Designing a small binder for a PD(D/E)XK endonuclease domain

A tryptophan stands out at this site, on a strand of our target, a PD(D/E)XK endonuclease domain-containing protein from Pseudomonadota. Every structure and every effect on binding here is computed, not measured.

Here is the target: MNAQIVGNVGLYFVCCELSKRGWNVMPTSRNARGVDIIAYDLTATRYVGIQVKSLSKKNPVPLGNSLDKIMGDFWVIVNNLDAEPGIYVLKPEEVRSRAHRGVKEDKVSFWLQPKSYMLPEFQSQWERLNQTLPNPQSCVRPERSGGP

And our starting 75-residue minibinder: SLDLEEVLENFSDNPEELKIAFTMMISMLEDMEFDLDEYLNEFRTNFEKAYSEGDIDAMKAVLDSVKSFVIDMMQ

The predicted pose of the binder on its target:
Amino acid sequence: MNAQIVGNVGLYFVCCELSKRGWNVMPTSRNARGVDIIAYDLTATRYVGIQVKSLSKKNPVPLGNSLDKIMGDFWVIVNNLDAEPGIYVLKPEEVRSRAHRGVKEDKVSFWLQPKSYMLPEFQSQWERLNQTLPNPQSCVRPERSGGP
Amino acid sequence: SLDLEEVLENFSDNPEELKIAFTMMISMLEDMEFDLDEYLNEFRTNFEKAYSEGDIDAMKAVLDSVKSFVIDMMQ
Repeated sequence: MNAQIVGNVGLYFVCCELSKRGWNVMPTSRNARGVDIIAYDLTATRYVGIQVKSLSKKNPVPLGNSLDKIMGDFWVIVNNLDAEPGIYVLKPEEVRSRAHRGVKEDKVSFWLQPKSYMLPEFQSQWERLNQTLPNPQSCVRPERSGGP
Repeated sequence: SLDLEEVLENFSDNPEELKIAFTMMISMLEDMEFDLDEYLNEFRTNFEKAYSEGDIDAMKAVLDSVKSFVIDMMQ
């Protein structure tokens, strides 16, 4: 399978698993902000943005050269898509804190190693999607200094 | 290129062709800006063992692992 096919298979797999668990799912047709799925509850009162990372085997997740580009409300890593897939539900802050930093020829790179994400605390832990998001919003928000 | 993709999809039973495919895929990974030495060294160790034993199936299994690693790292 090529990278695009691996990505599509992982996306559809996660959509299927979310649907089985009562989520309404809207896969994005274009990942403009690093969100591959918008999932929401039965009453459509809570929405979460999910970044899906799909791997054909039990490999590291590449994170690029900056941890600032890690986005979404939750990350779902699906690995081992060539065989029996594993699913790991993380928060972006957990991805950032667990990232491995490498240096090659003065260039910095990051990736999330299997030993850092293939853990019981993340594996098939779909209930983590119900956790409070990092920036709870007041219904009446004071003016935002510094502009968005 | 095209020949690499065909070898990756339909691995030859010829150990020298498998070695060429292995070398090409490792070279692709070495050209990445990631520090992948730990993974590359494991791939080399496994391929060299399979090659020295003439174990075609083991060589193909290593190539499949490297192919998958290249695909996964190029996301």

Each candidate is built on the best design so far, the template, and compared with it. The edits are always in the binder.

We begin with methionine in place of Gln75, the tail residue, which hydrogen-bonds to the backbone of target Ser54. In the template, this edit seems unfavorable to predicted binding. No reliable pose emerges; losing the polar amide may be the cost.

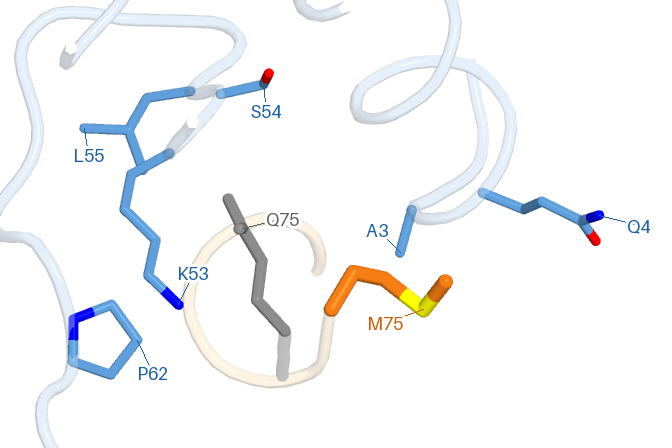
Methionine in place of Gln75 near target Lys53, Ser54 and Leu55, with the old side chain gray, the new one orange and target residues blue. Here and below, any dashes link polar atoms that lie close in one sampled model; the discussion ignores those that don't recur across predictions.

Next comes lysine in place of Met73, in helix 4, which rests against target Pro62. Introducing it greatly decreases predicted affinity. The model cannot place this candidate confidently, and a charge probably suits this nonpolar spot poorly.

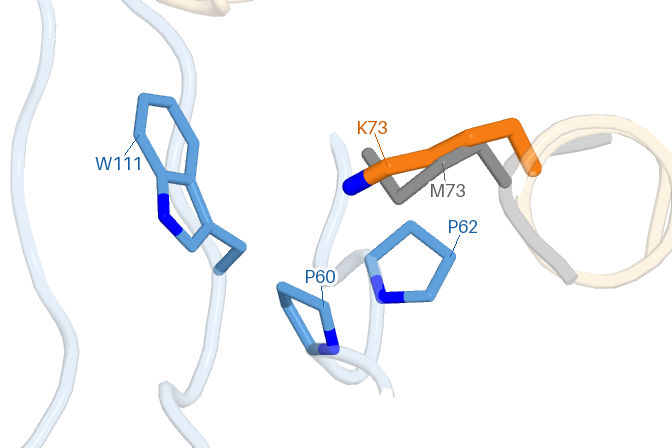
Lysine in place of Met73, with target Pro60, Pro62 and Trp111.

Now take glycine in place of Glu30, whose backbone hydrogen-bonds to target Lys104, and lysine in place of Gln75, the partner of target Ser54. We try them, and binding drops, per the model. Both bonds survive, and Lys75 adds contact with target Ala3, though binder Phe34 leaves target Pro62. Glycine may loosen helix 2, but we cannot separate the edits.

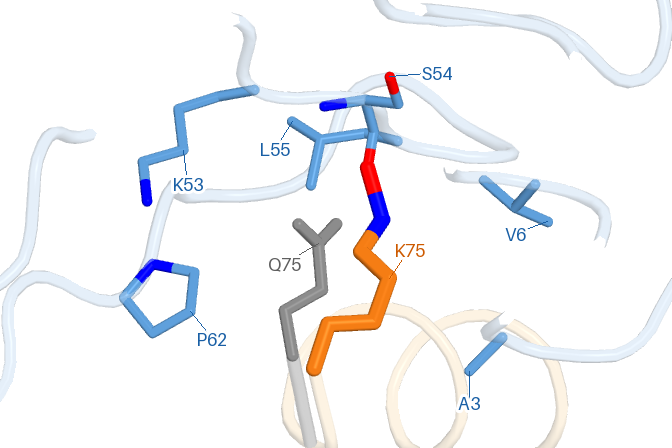
Lysine in place of Gln75, with target Ala3, Lys53 and Ser54.

Consider isoleucine in place of Phe69, in helix 4, which lies against target Asn59 and Pro60. We log a worse predicted affinity. Ile69 reaches only Asn59, and binder Asp72 loses its bond to the backbone of target Lys57. Branching close to the backbone may disturb how this helix sits.

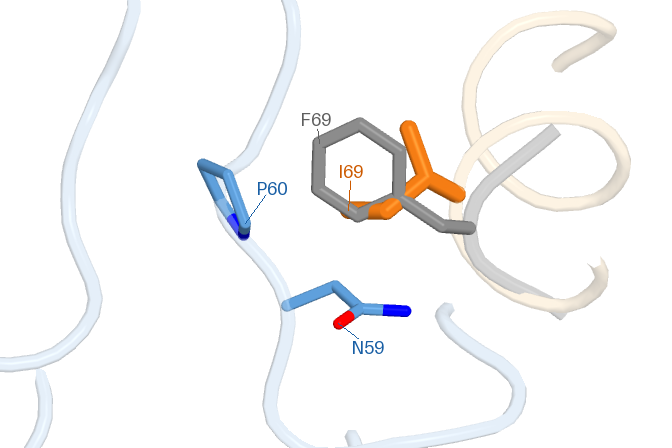
Isoleucine in place of Phe69, with target Asn59 and Pro60.

In helix 3, we put aspartate in place of Tyr39, which leans on target Pro60. Here modelled binding suffers badly, and no convincing pose remains. Aromatic rings stack well on proline, and a short, charged side chain is presumably a poor substitute.

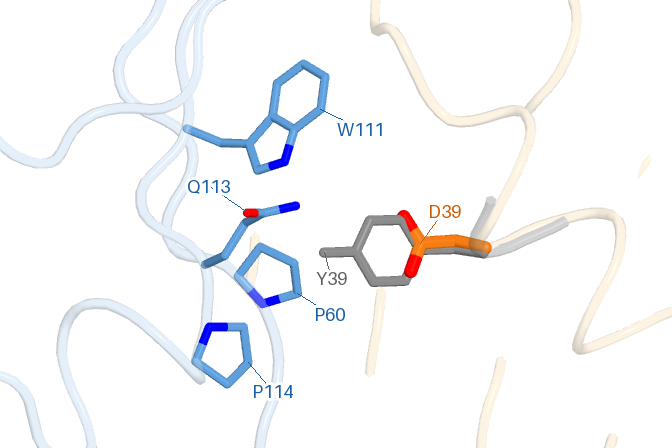
Aspartate in place of Tyr39, with target Pro60, Trp111 and Gln113.

The next candidate has phenylalanine in place of Asp72 and tryptophan in place of Met73. Asp72 hydrogen-bonds to the backbone of target Ser56 and Lys57, and to Ser56 and Asn59 themselves; Met73 touches target Pro62. The pair seems highly unfavorable to predicted binding. With no dependable pose, we can only suspect lost hydrogen bonds, crowding, or both.

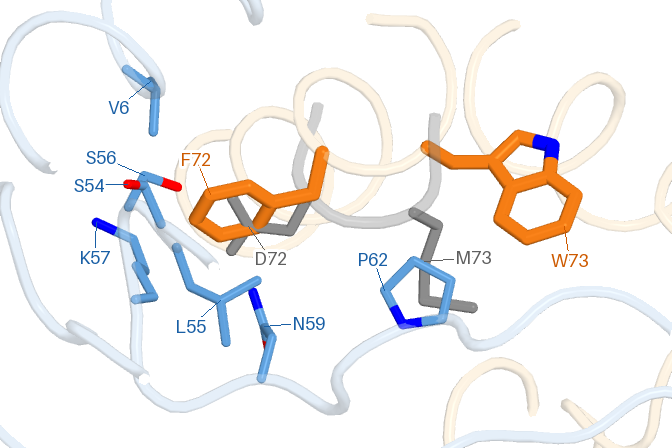
Phenylalanine in place of Asp72 and tryptophan in place of Met73, with target Ser56, Lys57, Asn59 and Pro62.

Then we have tyrosine in place of Asp35, a loop residue grazing the target around Gly102 and Trp111, with threonine in place of Asp72 and its hydrogen-bonding carboxylate. Introducing them sharply lowers expected affinity, and the pose becomes uncertain. Threonine probably cannot reproduce that network, though the tyrosine may contribute.

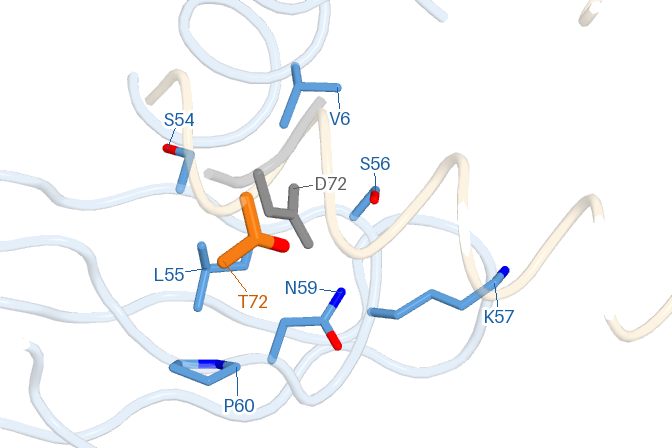
Threonine in place of Asp72, with target Ser56, Lys57 and Asn59.

Now we take leucine in place of Phe69, beside target Asn59 and Pro60, and glutamine in place of Met74, which has no consistent target contact. Modelled binding rises, and this becomes the template. Leu69 touches only Asn59, while binder Met73 picks up target Pro60 and the binder's Phe34 backbone bonds to target Lys104. Gln74 still has no steady partner. Leucine suits helices better than isoleucine does, which may matter, but either edit could be responsible.

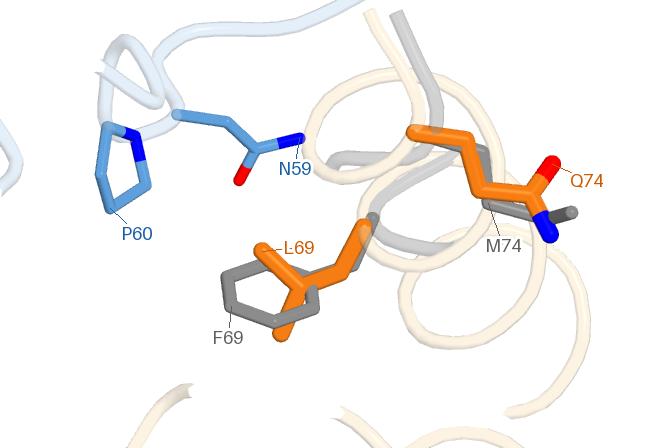
Leucine in place of Phe69 and glutamine in place of Met74, with target Asn59 and Pro60.

Consider asparagine in place of Leu29, in helix 2, which just brushes target Lys104, and threonine in place of Ser68, which hydrogen-bonds to target Ser56 and touches Lys57. We log a far worse predicted affinity, with no trustworthy pose. Both newcomers are relatively poor helix formers, so either might unsettle the binder.

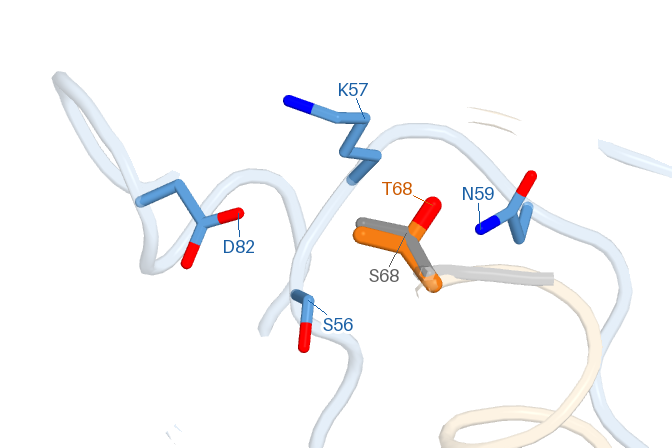
Threonine in place of Ser68, with target Ser56, Lys57 and Asn59.

Next is aspartate in place of Glu30, the backbone partner of target Lys104, with glutamine in place of Asp72, which holds the target's Ser56 to Asn59 loop. Predicted binding suffers severely, and the model finds no firm placement. Glutamine is polar but longer and neutral, suggesting that this loop needs aspartate's reach and charge, though position 30 also changes.

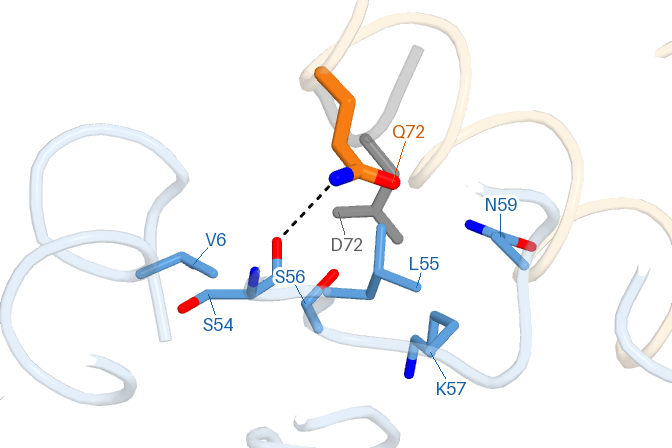
Glutamine in place of Asp72, with target Ser56, Lys57 and Asn59.

In the loop after helix 2, we put methionine in place of Glu33, which now touches target Ser109. This edit seems favorable to predicted binding, and we carry it forward. Met33 settles against target Trp111, the binder's Met32 backbone bonds to that tryptophan, and binder Phe34 shifts from target Pro62 toward Gly102 and Val103. The backbone bonds from binder residues 30 and 32 to target Lys104 go. A flexible, nonpolar side chain likely suits the indole ring and helps reseat the loop.

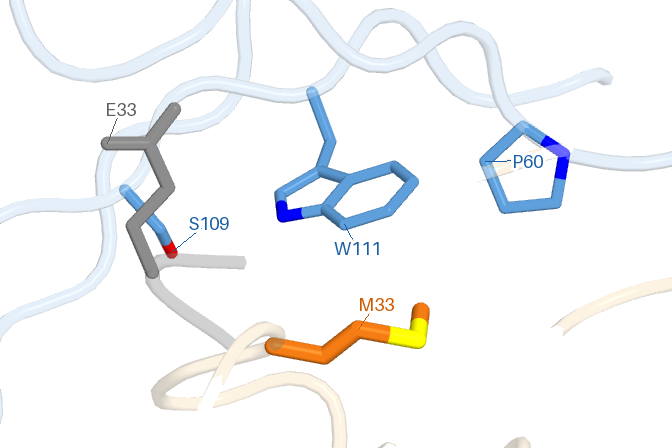
Methionine in place of Glu33, with target Pro60, Ser109 and Trp111.

Now comes glutamate in place of Asp37, in helix 3 with no regular target contact, and alanine in place of Met73, currently against target Trp111. Introducing them increases predicted affinity, so both join the template. Ala73 still touches Trp111, Glu37 has no steady partner, and binder Glu30 regains its bond to target Lys104. Alanine may leave the loop more room, or glutamate may stabilize its helix.

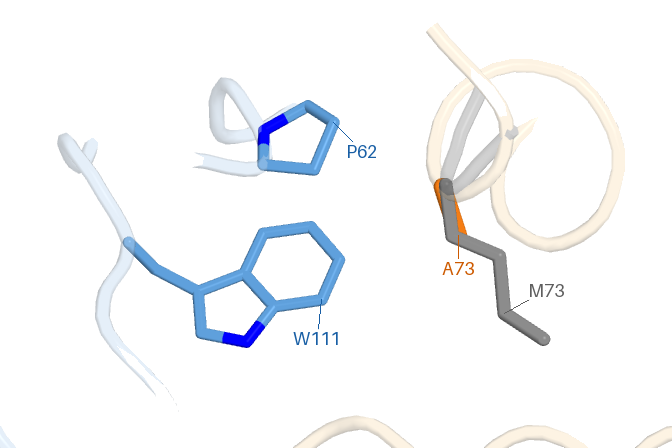
Alanine in place of Met73, with target Pro62 and Trp111.

We try glycine in place of Asp35, which now touches target Gly102, hydrogen-bonds to the backbone of Val103, and bonds through its own backbone to His100. Binding falls, per the model. Gly35 keeps only the His100 bond, and binder Met32 loses its bond to target Trp111. The aspartate side chain probably pins the loop to this strand.

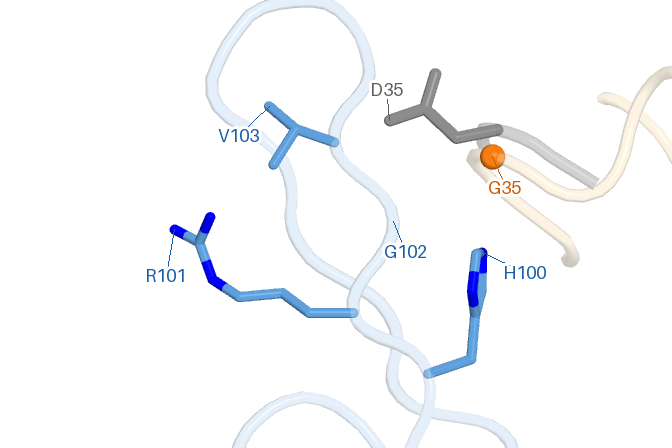
Glycine in place of Asp35, with target His100, Gly102 and Val103.

Take proline in place of Phe34 and valine in place of Ile71. Phe34 covers target Gly102 to Lys104 and Lys107 to Ser109, with a backbone bond to Ser109; Ile71 touches target Ala3. We log a much worse predicted affinity. Val71 keeps its contact, but Pro34 holds only Gly102 to Lys104, making the missing aromatic ring the likelier cause.

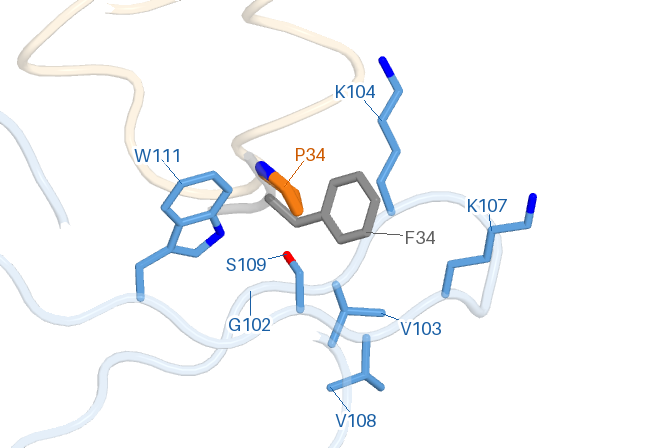
Proline in place of Phe34, with target Gly102 to Lys104 and Lys107 to Ser109.

Next we combine proline in place of Phe34, which spans both those stretches, with glycine in place of Asp35, the partner of target His100, Gly102 and Val103. Modelled binding suffers heavily. Pro34 now keeps just Lys107 and Ser109, and Gly35 scarcely meets the target. A new salt bridge from binder Glu37 to target Lys104 apparently cannot compensate.

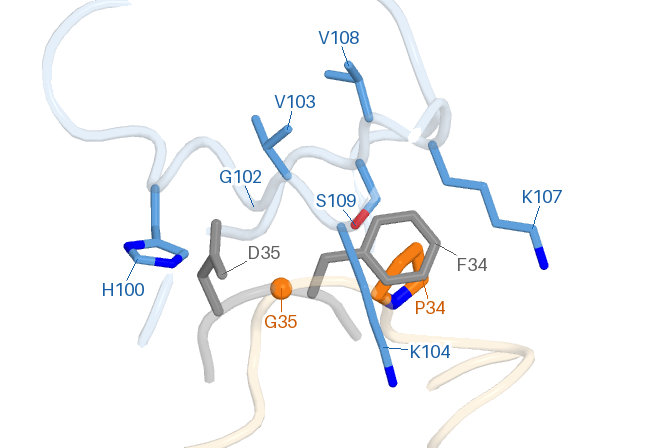
Proline in place of Phe34 and glycine in place of Asp35, with target His100, Val103, Lys107 and Ser109.

Another candidate pairs proline in place of Phe34, on the same stretches, with phenylalanine in place of Leu36, which contacts target His100, Trp111 and Gln113. This seems strongly unfavorable to predicted binding. Phe36 keeps those contacts and adds Pro60, but Pro34 loses Lys107 to Ser109. Proline is never tested alone, yet its candidates all fare poorly, suggesting that it is too small or stiff here.

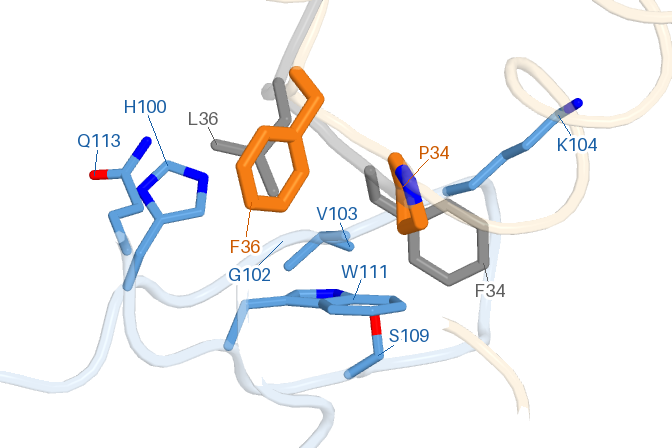
Proline in place of Phe34 and phenylalanine in place of Leu36, with target His100, Gly102, Ser109 and Trp111.

Back in helix 4, we put aspartate in place of Ser65, which has no lasting target contact. Introducing it leaves predicted affinity about unchanged, so the template stays. Asp65 forms a salt bridge with target Lys57, perhaps redundant because binder Asp64 already pairs with that lysine.

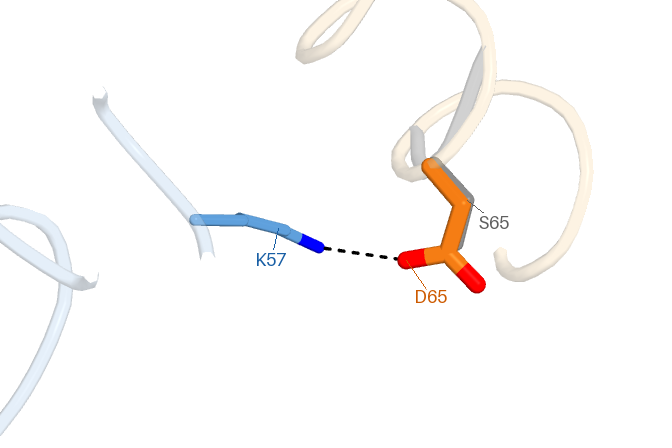
Aspartate in place of Ser65, with target Lys57.

We also try aspartate in place of the unengaged Ser65 together with glycine in place of Asp35, the partner of target His100, Gly102 and Val103. Binding drops, per the model. The Lys57 salt bridge forms, but Gly35 again keeps only His100. Given the single edits, glycine is the probable cause.

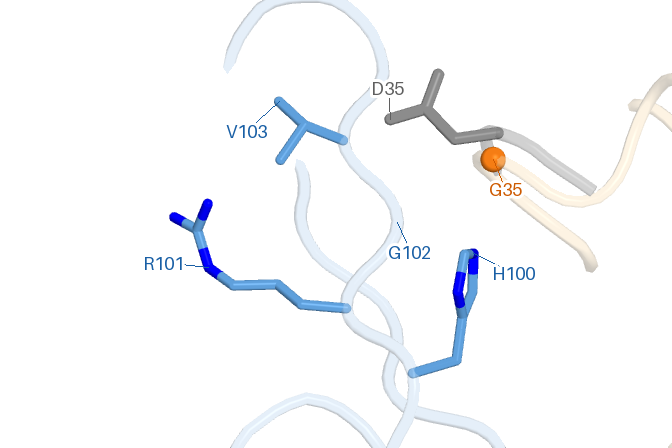
Glycine in place of Asp35, with target His100, Gly102 and Val103.

Our best design, then, carries Met33, Glu37, Leu69, Ala73 and Gln74. It is predicted to bind far better than the start, with a confidently modelled interface.

Here is its sequence: SLDLEEVLENFSDNPEELKIAFTMMISMLEDMMFDLEEYLNEFRTNFEKAYSEGDIDAMKAVLDSVKSLVIDAQQ

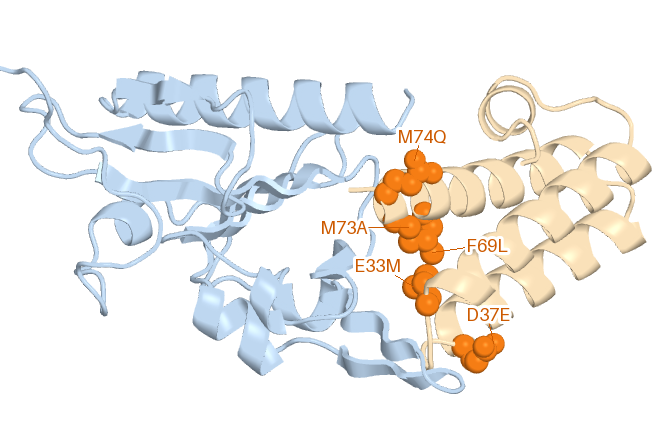
The final complex, with the target pale blue, the binder pale orange and the side chains that differ from the start as orange spheres.

So what does this target want? The predictions favor a binder loop fitted to the target's strands: nonpolar methionine at 33 against Trp111, an aromatic ring at 34 spanning Gly102 to Ser109, and aspartate at 35 bonding to Val103. They favor tyrosine at 39 on target Pro60, and aspartate at 72 gripping the target's Ser56 to Asn59 loop, with Ser68 and Asp64 alongside. Leucine at 69 and small, nonpolar alanine at 73 fit well, though each arrives with another edit, and glutamine remains the preferred tail.

The predictions argue against proline at 34, glycine at 35, aspartate at 39, isoleucine at 69, lysine at 73 and methionine at 75. Replacing Asp72 looks risky too, although it is only tested in paired edits. And an extra salt bridge to target Lys57 brings no expected gain.